Q: What are the starting sequences?

A: The target is a PqqD family protein from an Alphaproteobacteria bacterium: MALLRRNPDMTVTTLEDGTFVVDPSTQAIFYLDTLAGGVWTALAEPMSAADLEALLLDAFPDRPRDTIIADLTALLRSMTERGLLLTSSD

The binder is a nanobody, numbered sequentially along its chain: QVKLQQSGGGLVQPGGSLRLSCAASESVFFNYSWGWYRQAPGNQRELVATIIDEELIKYADSVKGRFTISRDNAKNTVYLQMNNLEPGDTAVYYCNLQNIRLLRPIEDYWGQGTQVTVSS

Q: Where does it sit?

A: Binder CDR2 covers target strand residues L15, F20 and I29. In CDR3, I100 makes a backbone hydrogen bond with target Y31, while L102 and L103 reach the helix carrying target L75. Every structure and binding verdict here is computed, not measured.

Q: What do L56->V in CDR2, and I100->V and L102->Y in CDR3, do?

A: Computed binding drops sharply, with no reliable pose. L102 originally nestles against target F30, L75 and M79, where tyrosine may be too bulky and polar. Both valines also shorten side chains that touch target I29.

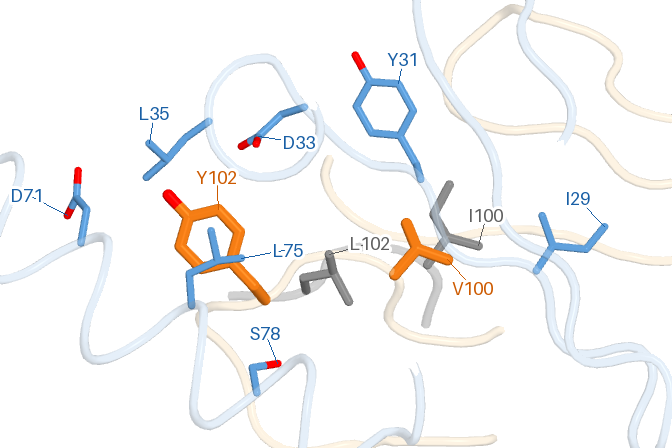
L102->Y and I100->V near target I29, Y31 and L75, with old side chains gray, new ones orange and target residues blue. Each close-up shows one of several predicted models, with close polar atoms joined by dashes; the discussion ignores those that don't recur across predictions.

Q: And D53->Y, L56->F and I100->N?

A: The mutant ranks far lower and has no dependable placement. Tyrosine removes a negative charge near target D17, but phenylalanine may crowd target L15 and F20, and asparagine is polar beside target I29.

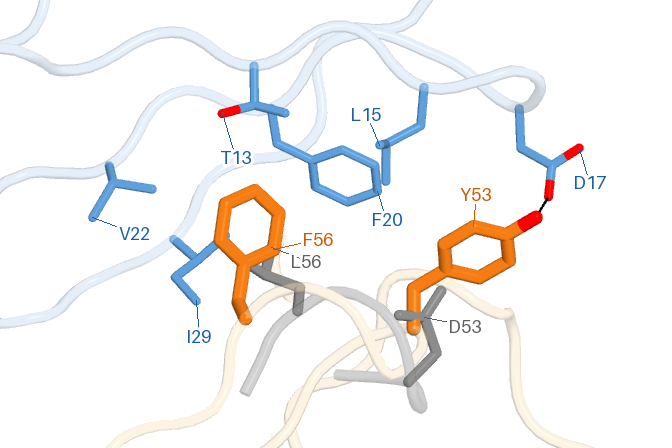
L56->F and D53->Y near target L15, D17 and F20.

Q: What about I100->V with R104->E?

A: It scores below the parent sequence. R104 originally hydrogen-bonds to target R82 through its backbone, which glutamate could also do. With the pose uncertain, the cause stays open.

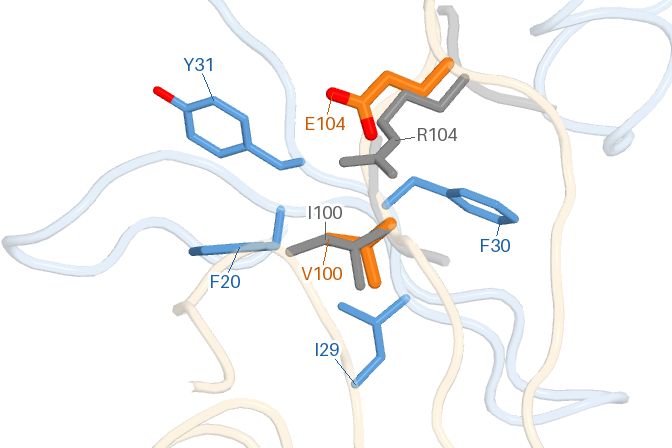
I100->V and R104->E, with target I29 and Y31.

Q: How do F30->D in CDR1, I100->V and L103->I fare?

A: Predicted binding falls steeply, and docking is unsettled. Aspartate replaces the ring lying against target Y31, and isoleucine reshapes the contact with target A74 and L75. Either could disturb hydrophobic packing.

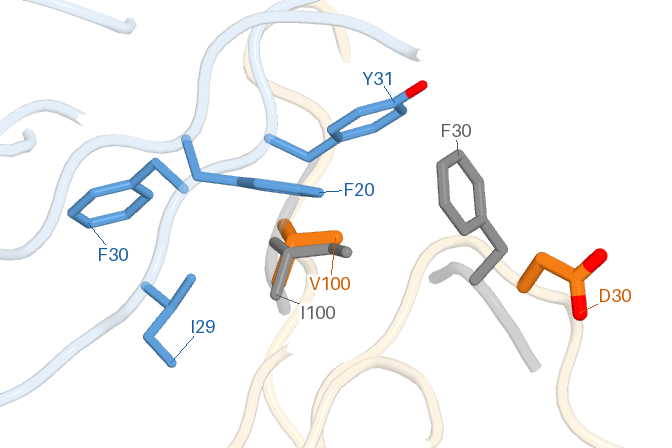
I100->V and F30->D near target F20 and Y31.

Q: What follows from N99->D, R104->G and I106->V in CDR3?

A: Computed binding holds about level, and the parent sequence stays. Binder positions 99 and 104 make no steady contact, V106 only grazes target R82, and R101 loses its hold on target Y31 and R82. I100 gains target F20. The R82 contacts appear dispensable.

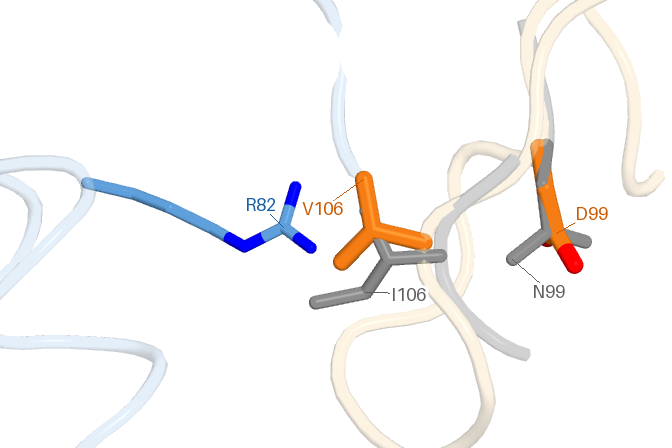
I106->V and N99->D by target R82, with the old binder overlaid on the new pose.

Q: What of D53->E with L102->F?

A: This ranks much lower, without a trustworthy pose. Glutamate keeps the charge near target D17, so the likelier problem is a rigid ring in leucine's place beside target L75.

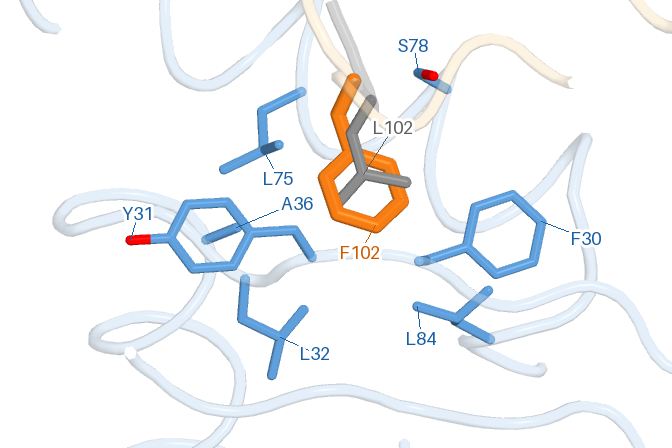
L102->F among target F30, L75 and L84.

Q: And N99->W, R101->Y and L102->F?

A: The mutant scores far below the parent sequence and finds no clear placement. L102->F is again a suspect, though the other new rings could also crowd CDR3 near target R82.

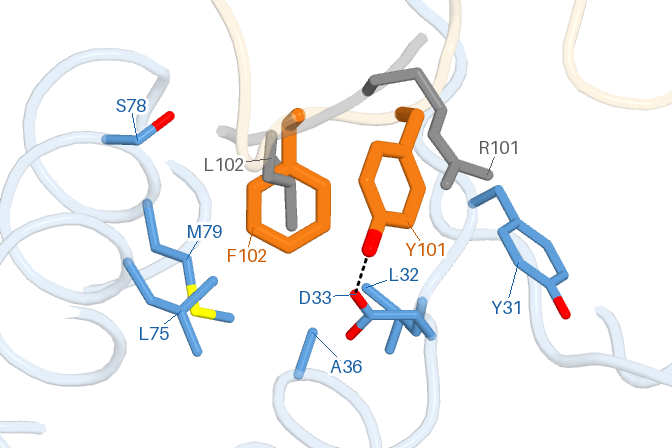
L102->F and R101->Y near target Y31, L75 and M79.

Q: How about F30->L, L56->N and R101->S?

A: Computed binding goes down heavily, leaving the pose doubtful. Asparagine seems ill suited to hydrophobic target L15, F20 and I29, and the other mutations shrink side chains that rest on target Y31.

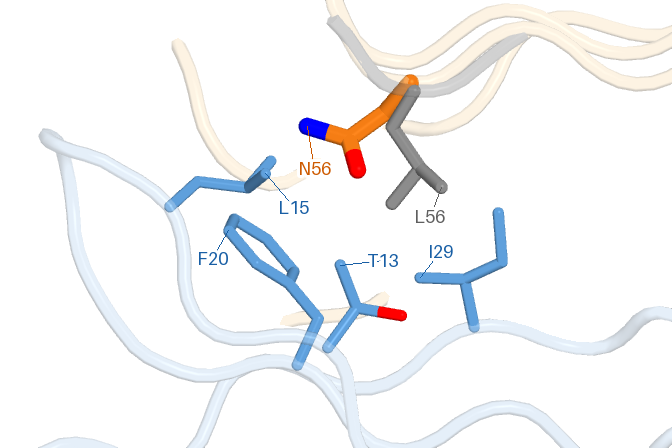
L56->N overlaid on the earlier pose, beside target L15, F20 and I29.

Q: What happens with D53->S, I100->T and I106->R?

A: The ranking is essentially unchanged, so none is kept. T100, branched like isoleucine, retains target I29 and the Y31 backbone bond, and adds target F30. Serine removes the repulsion with target D17, while R106 creates one with target R82, so effects may cancel.

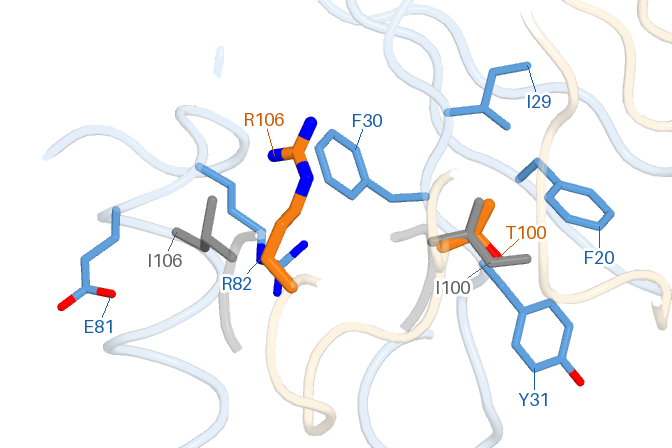
I100->T and I106->R near target I29, F30 and R82.

Q: And L56->T, I100->W and L103->H?

A: Predicted binding goes far down, with no credible pose. Tryptophan may not fit where the backbones meet at target Y31, and the other mutations put polar groups against hydrophobic surfaces.

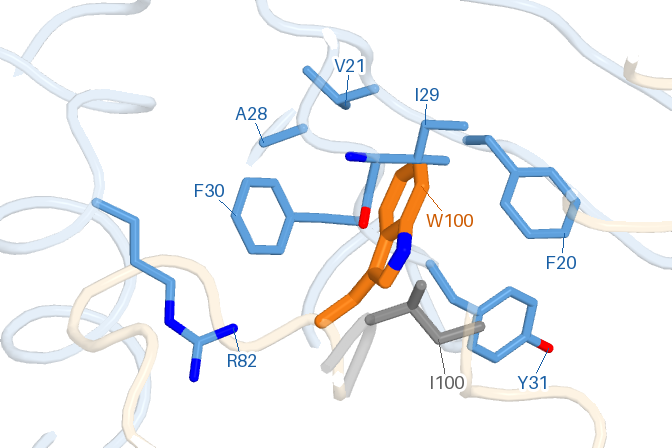
I100->W overlaid on the earlier pose, near target I29, F30 and Y31.

Q: What do D53->L, L102->V and R104->Q give?

A: They rank far below the parent sequence, and the placement is unresolved. Valine may be too short to reach target L75 and M79. Both larger and smaller replacements for L102 fare poorly, though always alongside other mutations.

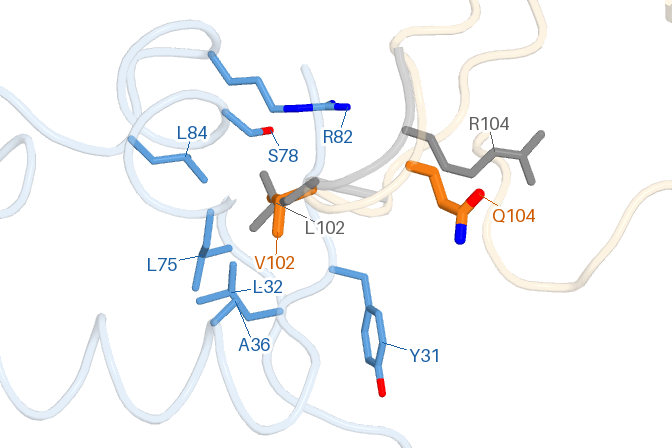
L102->V and R104->Q near target L75, S78 and R82.

Q: What about I52->L and K58->L in CDR2, with N99->D?

A: Computed binding goes up strongly, and this becomes the parent sequence. L52 keeps target F20 and I29. L58 lies against target Q27, which lysine only brushed, and binder T50 gains a hydrogen bond to it. D99 hardly engages, and R101 loses its packing on target Y31 and bond to R82. Closer CDR2 packing plausibly helps, but no mutation is isolated.

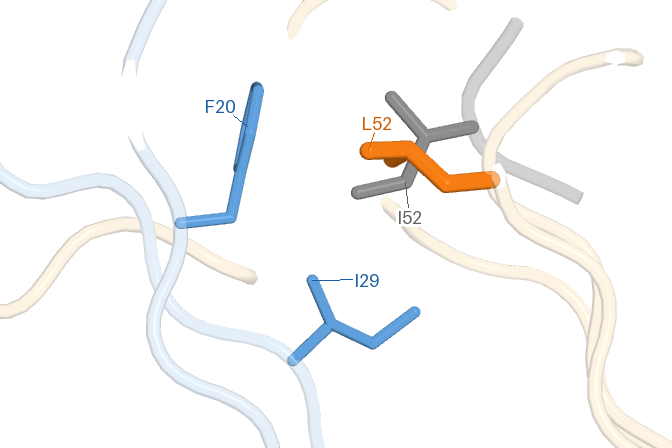
I52->L beside target F20 and I29.

Q: From there, what do L52->F, D53->V and I100->V do?

A: The mutant ranks lower. F52 keeps target F20 but loses I29, and V100 keeps its backbone bond but stops packing on target Y31. Removing the repulsion with target D17 apparently cannot compensate.

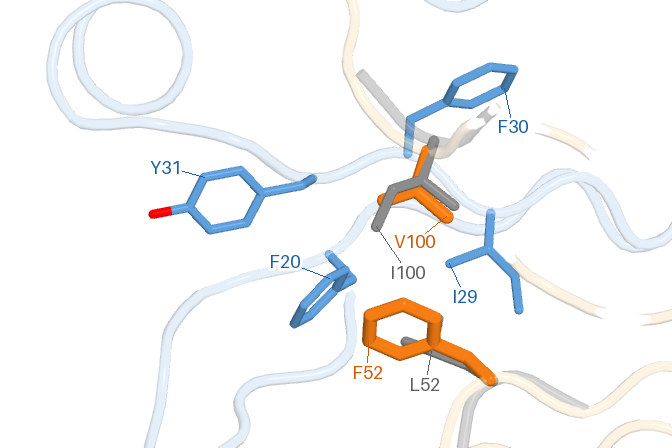
I100->V and L52->F near target F20, I29 and Y31.

Q: And T50->Y with L52->T, both in CDR2?

A: It scores far below the parent sequence, with no convincing pose. T50 sits snugly against target Q27, where tyrosine may clash, and threonine at 52 offers target F20 and I29 less hydrophobic surface.

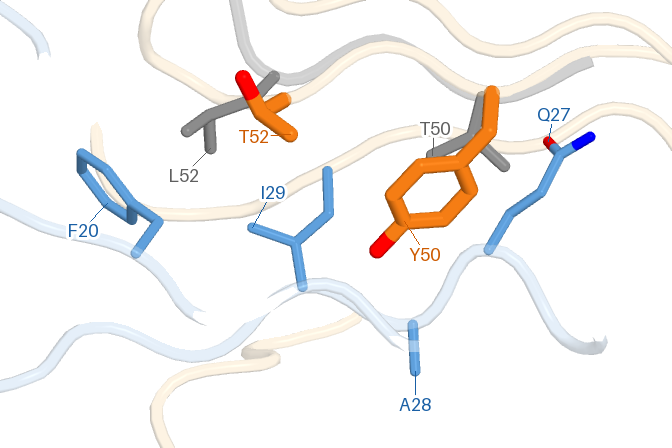
T50->Y and L52->T overlaid on the earlier pose, near target F20, Q27 and I29.

Q: How do L56->D and Y59->R fare?

A: Predicted binding declines sharply. D56 leaves target V22 and I29 and hydrogen-bonds to the backbone of target E16 and D17, close to their negative charges. R59 makes no lasting contact, and L58 loses target Q27. New hydrogen bonds seem a poor trade for repulsion and lost packing.

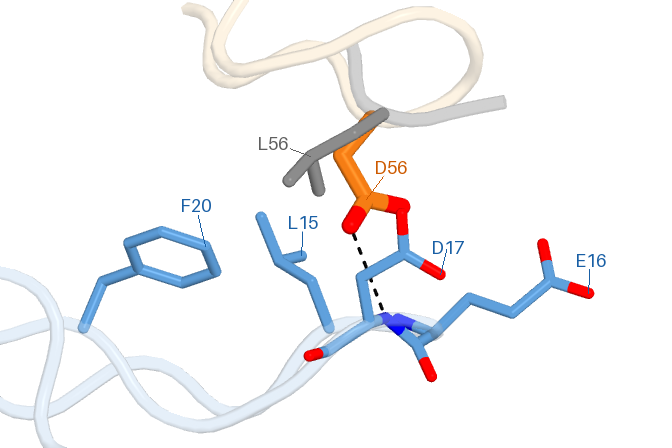
L56->D near target L15, E16 and D17, with the old binder overlaid on the new pose.

Q: What about D99->N with R101->S?

A: Computed binding goes down. N99 skims target F30 just as aspartate does, and S101 gains a backbone bond to target R82. These contacts do not explain the drop.

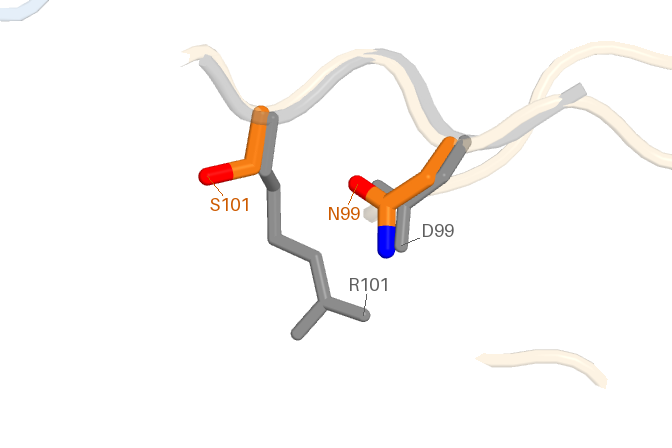
D99->N and R101->S, with no target residue close enough to draw.

Q: And L58->V with R101->Y?

A: This ranks much lower. V58 still touches target Q27 and Y101 gains target Y31, but T50 shifts its contacts and L56 loses target L15. CDR2 may be seated less well.

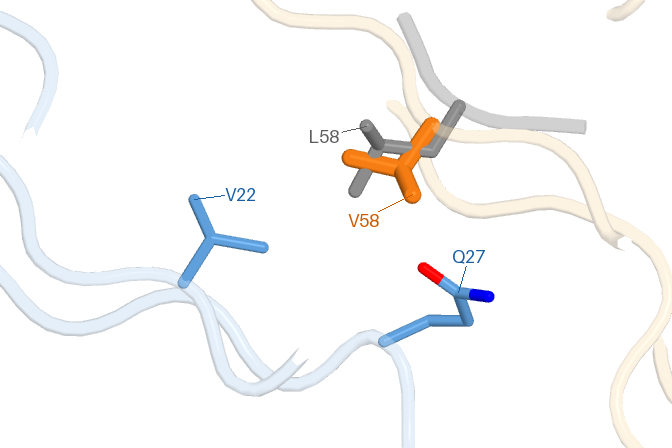
L58->V beside target V22 and Q27.

Q: What do N31->Y in CDR1 and I100->T do?

A: The mutant scores far above the parent sequence and replaces it. Binder Y31 packs on target Y31, where asparagine had no steady contact, and binder F30 settles against target D17, F20 and Y31. T100 keeps its backbone bond and trades packing on target Y31 for F30. The repulsion between binder D53 and target D17 disappears, as do T50's hydrogen bond to target Q27 and E55's contact with target L15. Aromatic packing may drive the gain, though neither mutation appears alone.

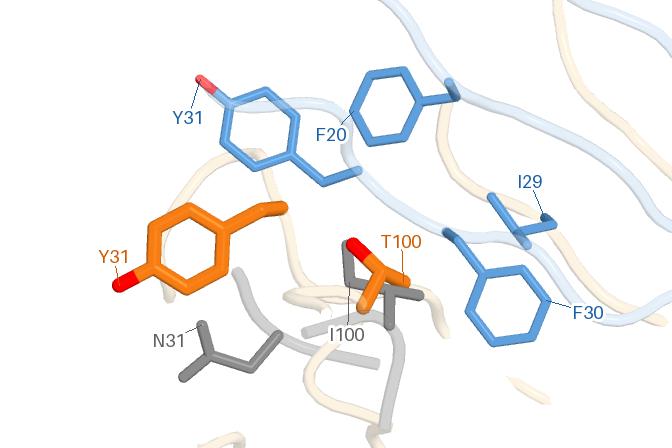
I100->T and N31->Y near target I29, F30 and Y31.

Q: Which design ranks highest overall?

A: That one, far above the start and with a confidently predicted interface. It carries N31->Y, I52->L, K58->L, N99->D and I100->T: QVKLQQSGGGLVQPGGSLRLSCAASESVFFYYSWGWYRQAPGNQRELVATILDEELILYADSVKGRFTISRDNAKNTVYLQMNNLEPGDTAVYYCNLQDTRLLRPIEDYWGQGTQVTVSS

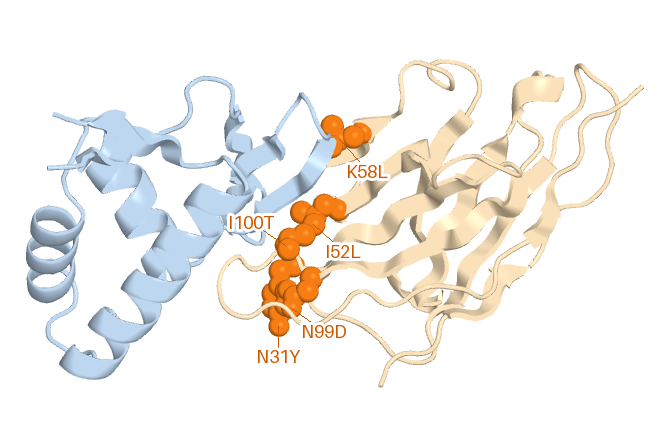
The final complex, target pale blue and binder pale orange, with side chains that differ from the start as orange spheres.

Q: What does this target want from a binder?

A: The predictions favor leucines at binder 52, 56 and 58, covering target L15, F20, V22, Q27 and I29, and aromatics at binder 30 and 31 against target Y31. Binder 100 suits threonine or isoleucine, with its backbone bonded to target Y31. Leucines at binder 102 and 103 cover the helical surface around target L75, and R104 ends up in a salt bridge with target D71, while contacts with target R82 seem optional.

They disfavor replacing binder L56, L102 or L103, bulky rings at binder 50, 52 or 100, and an acid at binder 56 near target E16 and D17. Since every mutant combines mutations, these preferences remain inferences.